Antibody variants against a bacterial DUF433 domain-containing protein

The antibody Fv covers a surface of this DUF433 domain-containing protein made mostly of loops, where hydrophobic side chains lie among an aspartate, an arginine and several threonines.

Target sequence: MNAPQPPVVTSSPDILGGTAVFAGTRVPVQTLMEYLEGGETIDDFLEGFPTVTREQVVAYLHANQQG

Starting antibody: VH: EVQLVESGGGLVQPGGSLRLSCAASGFTFSDALMNWVRQAPGKGLEWVGEIRSEDGYYTTHYAESVKGRFTISRDDSKNSLYLQMNSLKTEDTAVYYCARLVVFGGGDPDYPEKMSPWGQGTTVTVSS VL: DIVMTQTPLSLSVTPGQPASISCKSSQSLRFPDNINTLNWVLQKPGQSPQRLIYEASNRASGVPDRFSGSGSGTDFTLKISRVEAEDVGVYYCMQLRNLTTFGQGTKLEIK

Backbone model:
Amino acid sequence: MNAPQPPVVTSSPDILGGTAVFAGTRVPVQTLMEYLEGGETIDDFLEGFPTVTREQVVAYLHANQQG
Amino acid sequence: EVQLVESGGGLVQPGGSLRLSCAASGFTFSDALMNWVRQAPGKGLEWVGEIRSEDGYYTTHYAESVKGRFTISRDDSKNSLYLQMNSLKTEDTAVYYCARLVVFGGGDPDYPEKMSPWGQGTTVTVSS
Amino acid sequence: DIVMTQTPLSLSVTPGQPASISCKSSQSLRFPDNINTLNWVLQKPGQSPQRLIYEASNRASGVPDRFSGSGSGTDFTLKISRVEAEDVGVYYCMQLRNLTTFGQGTKLEIK
């Protein structure tokens, strides 16, 4: 295996200065948090950012609940 | 000196295959979000696809027009970007550019923006 | 996919006069904190594209201050306050929010 399986959250120096994004997307994980803090639903977020999957959102939220 | 140099273009028949290369120098290639962009004769620019750095797990994305037919790869030890083109169509006729396209965020220094080079292009002609 | 629409597609300008190019996106290009993922690039005759404006309004290094970008969300404008002969070429807006797409291009000519 030449490349490891990507985690839910990745970064790349050329994408928003290395900001944490959902893997395979350009969507910052912080954007999800801002949506939720603003009263938007997960469904609203996924409609606005269709490159992110519901599985990724759920996995990210579960990881944050571990802390 | 920052440079991107494409090669491997040529004349190919519909249904054929061709592999393009892009040699990079003058920047840290292993950090770069590398892209292919093409321009059909007399037409505008069309994004073809991207490949992320090692920190982005080398994931690739493609324009719908080439998905399933084109494959982007990179070899960071050789500072090289590649485009494998299969099942070529006449509408794939274009000059193909490799480019580092930085998705700028307000928190980065000026260096990534100043290091957004484009190559000179290599011509692919798909014709019977 | 985010569709980028430029107007006009062709522009003929007397030297010294202003020029204005509009770019509209089918979806907002805004990321958090009002970051607009919109660039302007110029392709001069016989040359590779070069970046002019990033993040909607910031001039790239070496770009003369007669070029300015403005707008946010879905509506963006590139202005040249006084067109010079060296400004001839095709101008593209390019979105970077969801993958990458270009506008159709605006050809600027001197009359």
């Amino acid at each position: 295996m030449n490349a490891p399986q990507p985690p839910v959250v990745t970064s790349s120096p050329d994408i928003l200065g290395g900001t944490a994004v959902f893997a395979g997307t350009r969507v910052p994980v912080q954007t999800l948090m801002e949506y939720l803090e603003g009263g938007e639903t997960i469904d609203d977020f996924l409609e606005g950012f269709p490159t992110v999957t519901r599985e990724q959102v759920v996995a990210y939220l579960h990881a944050n609940q571990q802390g | 000196e920052v440079q991107l140099v494409e090669s491997g273009g040529g004349l190919v028949q519909p249904g054929g295959s061709l592999r393009l290369s892009c040699a990079a120098s003058g920047f840290t290639f292993s950090d770069a979000l590398m892209n292919w962009v093409r321009q059909a004769p007399g037409k505008g620019l069309e994004w073809v696809g991207e490949i992320r750095s090692e920190d982005g797990y080398y994931t690739t994305h493609y324009a719908e027009s080439v998905k399933g037919r084109f494959t982007i790869s990179r070899d960071d030890s050789k500072n090289s970007l590649y485009l494998q083109m299969n099942s070529l169509k006449t509408e794939d006729t274009a000059v193909y550019y490799c480019a580092r396209l930085v998705v700028f965020g307000g928190g980065d220094p000026d260096y990534p923006e100043k290091m957004s080079p484009w190559g000179q292009g290599t011509t692919v002609t798909v014709s019977s | 996919d985010i569709v980028m629409t430029q107007t006009p597609l062709s522009l003929s300008v007397t030297p010294g006069q202003p020029a204005s190019i509009s770019c509209k996106s089918s979806q907002s290009l805004r990321f958090p904190d009002n970051i607009n993922t919109l660039n302007w690039v110029l392709q001069k005759p016989g040359q590779s594209p070069q970046r002019l404006i990033y993040e909607a309004s910031n001039r790239a290094s070496g770009v003369p201050d007669r070029f300015s970008g403005s707008g946010s969300g879905t509506d963006f404008t590139l202005k040249i306050s006084r067109v010079e002969a060296e400004d001839v070429g095709v101008y593209y807006c390019m979105q970077l929010r969801n993958l990458t797409t270009f506008g159709q291009g605006t050809k600027l000519e001197i009359k």

All structures and effects described here are computed, and none is confirmed by experiment. Numbering runs sequentially along each chain, without an antibody numbering scheme.

1. Problem: Heavy-chain Val103 makes backbone hydrogen bonds with target Asp14 and Leu16 and rests against Leu16 and Arg26, while heavy-chain Gly105 grazes target Leu16. What do V103H and G105V do? Solution: They are predicted to impair binding, so the starting design stays. No reliable pose emerges; the larger side chains may disturb the backbone pairing.

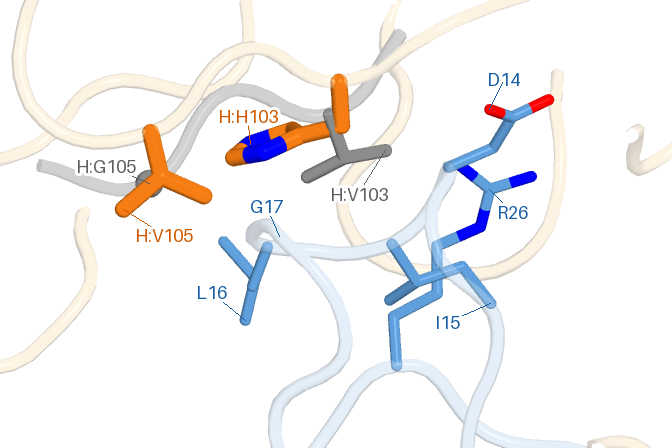
Heavy-chain V103H and G105V near target Asp14, Leu16 and Arg26, with old side chains gray, new ones orange and target residues blue. In every panel, a dashed line is a polar contact in that particular model; the description keeps to bonds found in a majority of the models.

2. Problem: Heavy-chain Tyr57 touches target Pro6, Pro7 and Thr10, light-chain Phe31 covers target Leu16, Pro28 and Phe49, and light-chain Thr100 hydrogen-bonds to target Arg26. What follows from heavy-chain Y57R with light-chain F31W and T100D? Solution: The set is predicted to destabilize the complex and is dropped. With the antibody's placement uncertain, no single mutation can be blamed.

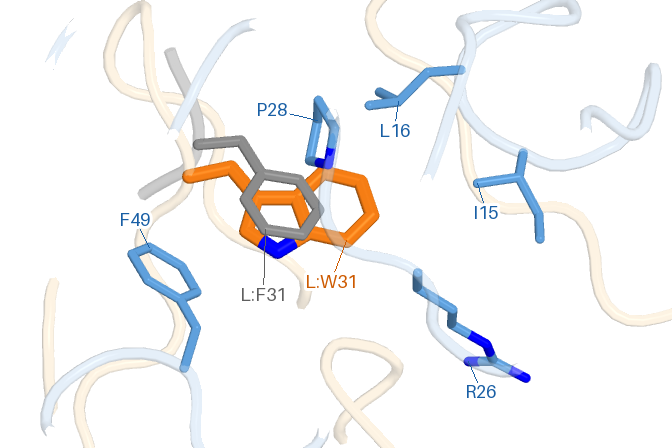
Light-chain F31W with target Leu16, Pro28 and Phe49.

3. Problem: Light-chain Asn98, in CDR-L3, only brushes target Thr51. How does N98D fare? Solution: It is predicted to improve binding and is carried forward. The aspartate settles against target Thr51, perhaps because a carboxylate suits that residue's hydroxyl and backbone amide.

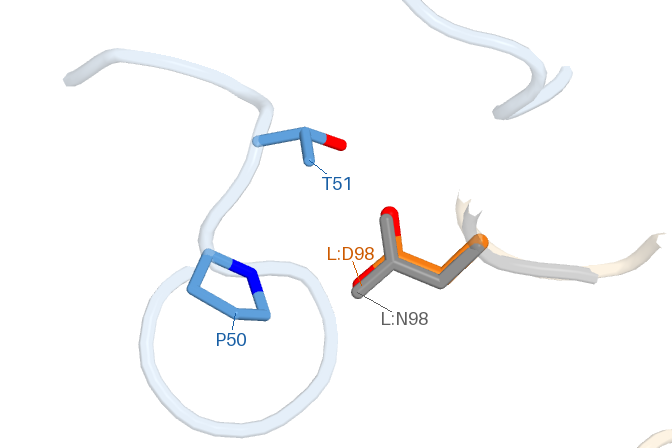
Light-chain N98D with target Pro50 and Thr51.

4. Problem: Target Asp14 grazes heavy-chain Ala32 and forms a salt bridge with heavy-chain Arg100. Light-chain Arg97 touches target Phe49 and hydrogen-bonds to the Gly48 backbone. What about heavy-chain A32R and R100H with light-chain R97Y? Solution: This design is predicted to impair binding greatly and is discarded. It has no dependable pose, though losing the salt bridge is one plausible cause, since histidine is shorter and mostly neutral.

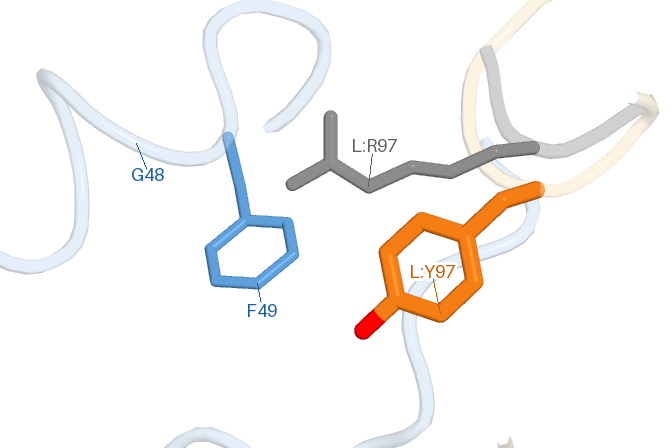
Light-chain R97Y with target Gly48 and Phe49.

5. Problem: Heavy-chain Leu33 lies against target Asp14 and Ile15, heavy-chain Val103 pairs with that loop's backbone, and heavy-chain Gly106 skims target Leu16. What do L33H, V103I and G106N bring? Solution: They are predicted to destabilize the complex and are not kept. The histidine adds a hydrogen bond to target Ser12, the isoleucine reaches target Ile15, and the asparagine finds no lasting partner. These contacts do not explain the decline.

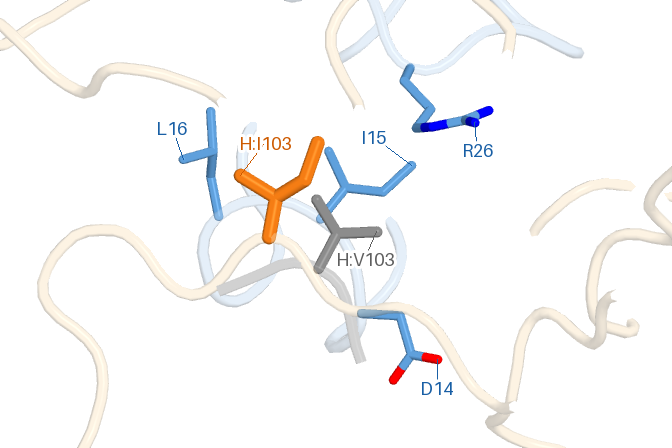
Heavy-chain V103I with target Asp14, Ile15 and Leu16.

6. Problem: Light-chain Phe31 covers the target's Leu16, Pro28 and Phe49 patch, and light-chain Thr100 hydrogen-bonds to target Arg26. What happens with F31S and T100Q? Solution: The pair is predicted to destabilize the complex severely and is rejected. No trustworthy pose results. Serine may be too small and polar for the patch, although the glutamine could contribute.

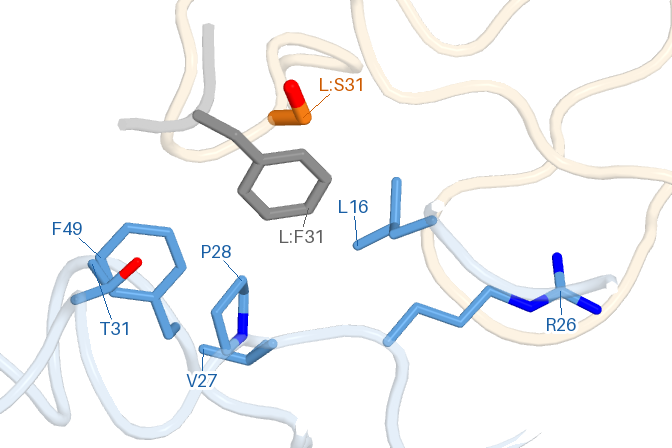
Light-chain F31S with target Leu16, Pro28 and Phe49.

7. Problem: In CDR-H2, heavy-chain Arg52 touches target Ile15 and Thr25, hydrogen-bonds to the latter's backbone and sits near target Arg26. Heavy-chain Gly56 hardly reaches target Ser11. How do R52F and G56D compare? Solution: Together they are predicted to improve binding greatly, giving the best design so far. The phenylalanine lies on target Ile15, Gly24 and Thr25, while the aspartate hydrogen-bonds to target Thr10 and the Gly24 backbone. Both the new bonds and relief of repulsion between the arginines may help.

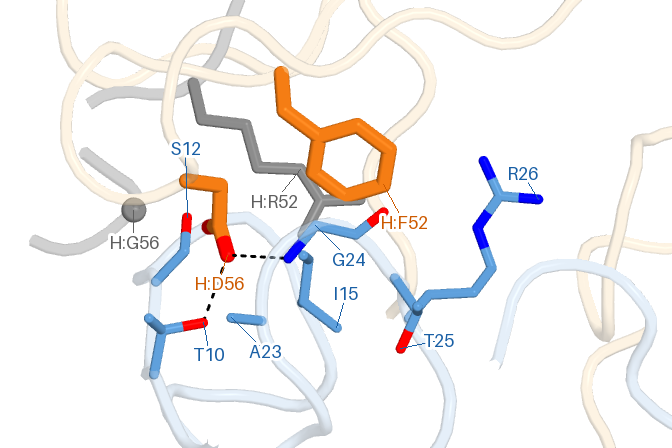
Heavy-chain R52F and G56D with target Thr10, Gly24, Thr25 and Arg26.

8. Problem: Heavy-chain Thr59 rests on target Gly24. Does T59Q matter? Solution: Predicted binding is about the same, and threonine stays. Glutamine also meets target Gly24, suggesting that either polar side chain serves.

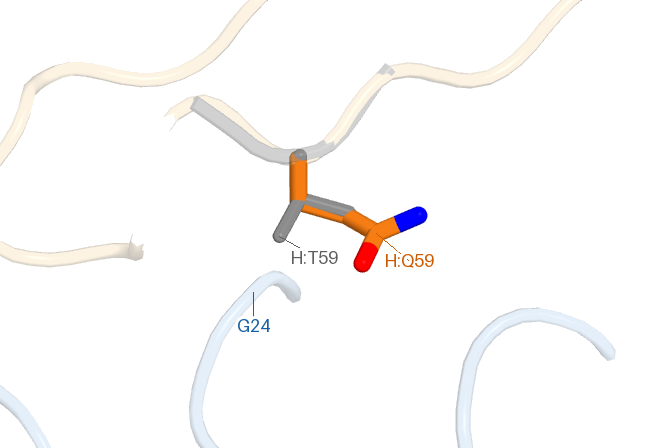
Heavy-chain T59Q with target Gly24.

9. Problem: Heavy-chain Glu113 has no persistent target contact, while light-chain Thr100 hydrogen-bonds to target Arg26. What comes of E113L and T100P? Solution: They are predicted to impair binding and are set aside. Proline touches target Arg26 without the hydrogen bond, and leucine stays clear of the target. Either mutation might alter the shape of its loop.

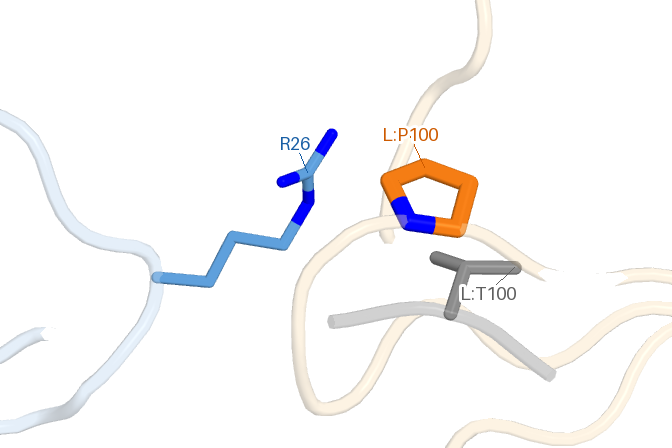
Light-chain T100P with target Arg26.

10. Problem: Light-chain Phe31 covers the hydrophobic patch, and its neighbour Pro32 meets target Pro28, Gln30, Thr31 and Glu34. What is the effect of F31L with P32A? Solution: The complex is predicted to be about as stable, and neither is adopted. Leucine still spans the patch, while alanine retains only target Pro28. New contacts from heavy-chain Leu33 to target Asp14 and Arg26 may compensate.

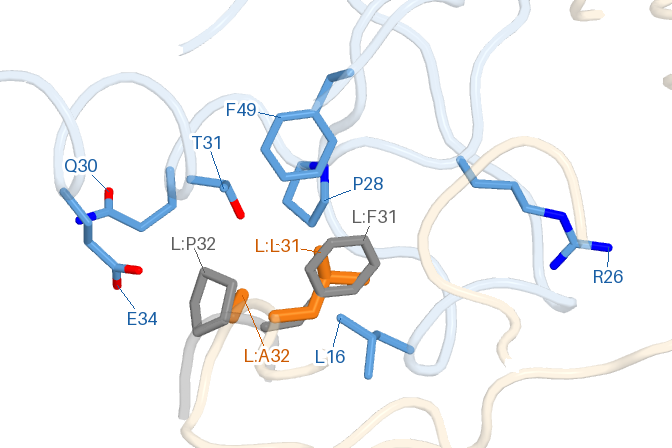
Light-chain F31L and P32A with target Leu16, Pro28, Glu34 and Phe49.

11. Problem: With light-chain Phe31 on the same patch and light-chain Thr100 bonded to target Arg26, what do F31Y and T100I do? Solution: Predicted binding hardly changes, so the best design so far stands. Tyrosine trades contact with target Phe49 for a hydrogen bond to the Arg26 backbone. Isoleucine leans on target Arg26, which suggests the threonine's hydrogen bond is replaceable.

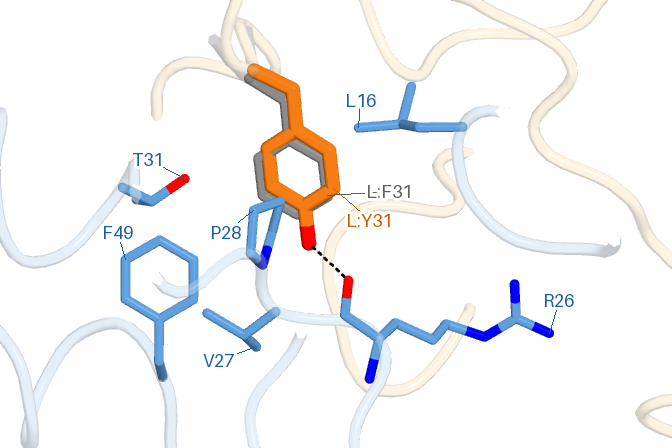
Light-chain F31Y with target Leu16, Arg26 and Pro28.

12. Problem: Light-chain Pro32 sits against target Pro28 and the helix bearing Gln30, Thr31 and Glu34. How does P32N fare? Solution: It is predicted to destabilize the complex, so proline remains. Asparagine holds no lasting contact, and light-chain Ile35 loses target Leu16. Since alanine is tolerated in design 10, a compact nonpolar residue probably fits better.

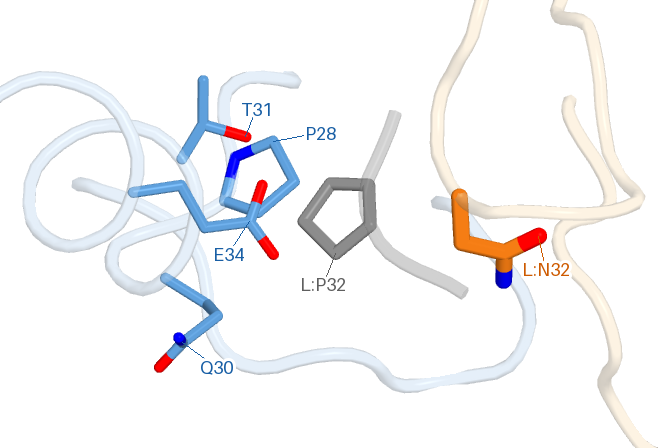
Light-chain P32N with target Pro28, Gln30, Thr31 and Glu34.

13. Problem: Heavy-chain Val103 pairs with the backbone of target Asp14 and Leu16, light-chain Asn34 has no regular target partner, and light-chain Asp98 now touches target Phe49 and hydrogen-bonds to Thr51. What about heavy-chain V103Q with light-chain N34G and D98E? Solution: The trio is predicted to stabilize the complex and is carried forward. Glutamine preserves the backbone pairing, glycine stays off the target, and glutamate keeps the hydrogen bonds while adding target Pro50. Its longer reach may help, but the three effects cannot be separated.

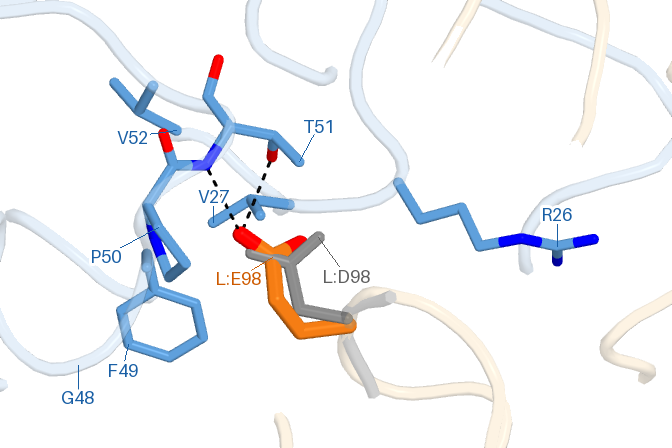
Light-chain D98E with target Phe49, Pro50 and Thr51.

14. Problem: Heavy-chain Asp31 skims target Ser12, Pro13 and Asp14, heavy-chain Phe52 lies on target Gly24 and Thr25, and heavy-chain Asp56 hydrogen-bonds to target Thr10 and Gly24. What follows from D31W, F52W and D56Q? Solution: They are predicted to impair binding sharply and are dropped. Heavy-chain Trp31 makes only glancing contact, Trp52 adds target Ile15 and Arg26, and the glutamine swaps the bond to target Thr10 for one to the Ser11 backbone. Excess bulk or the loss of two negative charges may outweigh the added contacts.

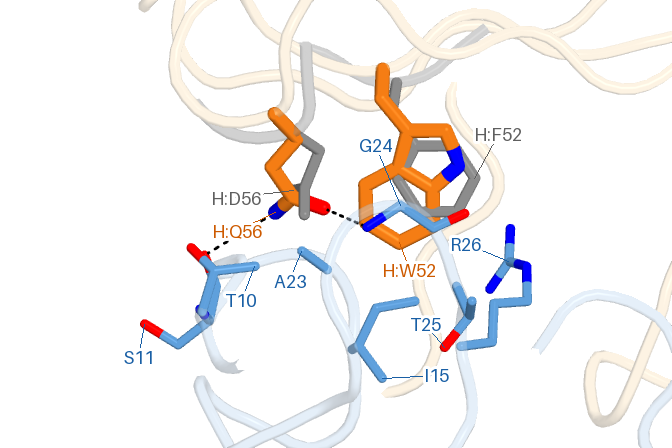
Heavy-chain D56Q and F52W with target Thr10, Ser11, Gly24 and Arg26.

15. Problem: Light-chain Phe31 still covers target Leu16, Pro28 and Phe49. What does F31L do alone? Solution: It is predicted to impair binding, and phenylalanine is retained. Leucine misses target Phe49 here, unlike in design 10, so its adequacy seems to depend on the surrounding residues.

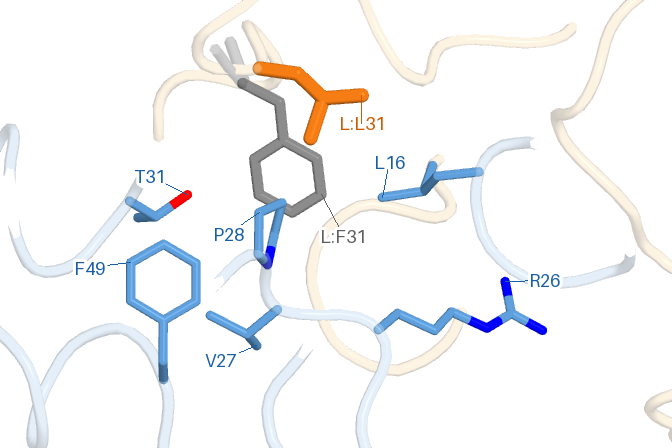
Light-chain F31L with target Leu16, Pro28 and Phe49.

16. Problem: The backbone of heavy-chain Leu101, in CDR-H3, hydrogen-bonds to target Arg26. What happens with L101R? Solution: The mutation is predicted to destabilize the complex greatly and is rejected. The hydrogen bond disappears and the new arginine lies close to target Arg26, making charge repulsion the likely cause.

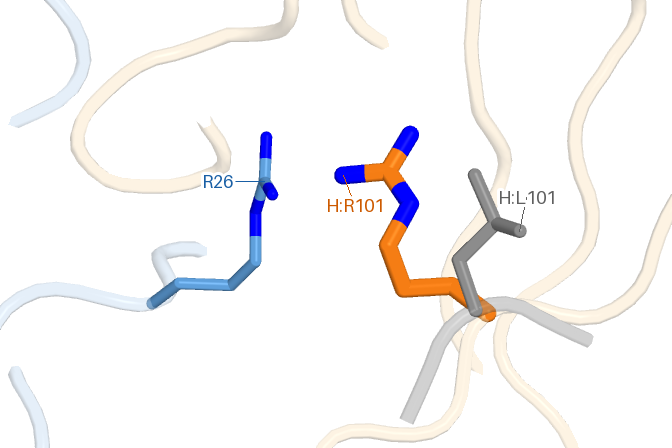
Heavy-chain L101R with target Arg26.

Design 13 is the best overall and is predicted to bind far better than the start. It differs by heavy-chain R52F, G56D and V103Q and light-chain N34G and N98E, and its interface is modelled with confidence.

Final antibody: VH: EVQLVESGGGLVQPGGSLRLSCAASGFTFSDALMNWVRQAPGKGLEWVGEIFSEDDYYTTHYAESVKGRFTISRDDSKNSLYLQMNSLKTEDTAVYYCARLVQFGGGDPDYPEKMSPWGQGTTVTVSS VL: DIVMTQTPLSLSVTPGQPASISCKSSQSLRFPDGINTLNWVLQKPGQSPQRLIYEASNRASGVPDRFSGSGSGTDFTLKISRVEAEDVGVYYCMQLRELTTFGQGTKLEIK

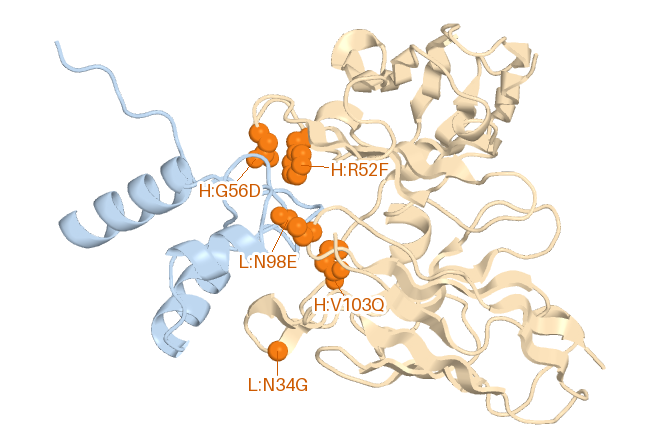
The final complex, with the target pale blue, the antibody pale orange and side chains that differ from the start as orange spheres.

The predictions favor a binder that complements the target's charges: heavy-chain Glu50 pairs with target Arg26, and heavy-chain Arg100 with target Asp14. They favor phenylalanine at heavy-chain 52 together with aspartate at 56, facing target Thr10, Gly24 and Thr25, and an acidic residue at light-chain 98 beside target Thr51. Heavy-chain 103 supplies backbone hydrogen bonds, with either valine or glutamine. The target's Leu16, Pro28 and Phe49 patch is served most consistently by phenylalanine at light-chain 31, next to a compact nonpolar residue at 32.

The predictions argue against positive charge near target Arg26 and asparagine at light-chain 32. Less certainly, because these mutations come in groups, they also disfavor serine on the hydrophobic patch, replacing the arginine that pairs with target Asp14, and further enlarging heavy-chain 52 and 56.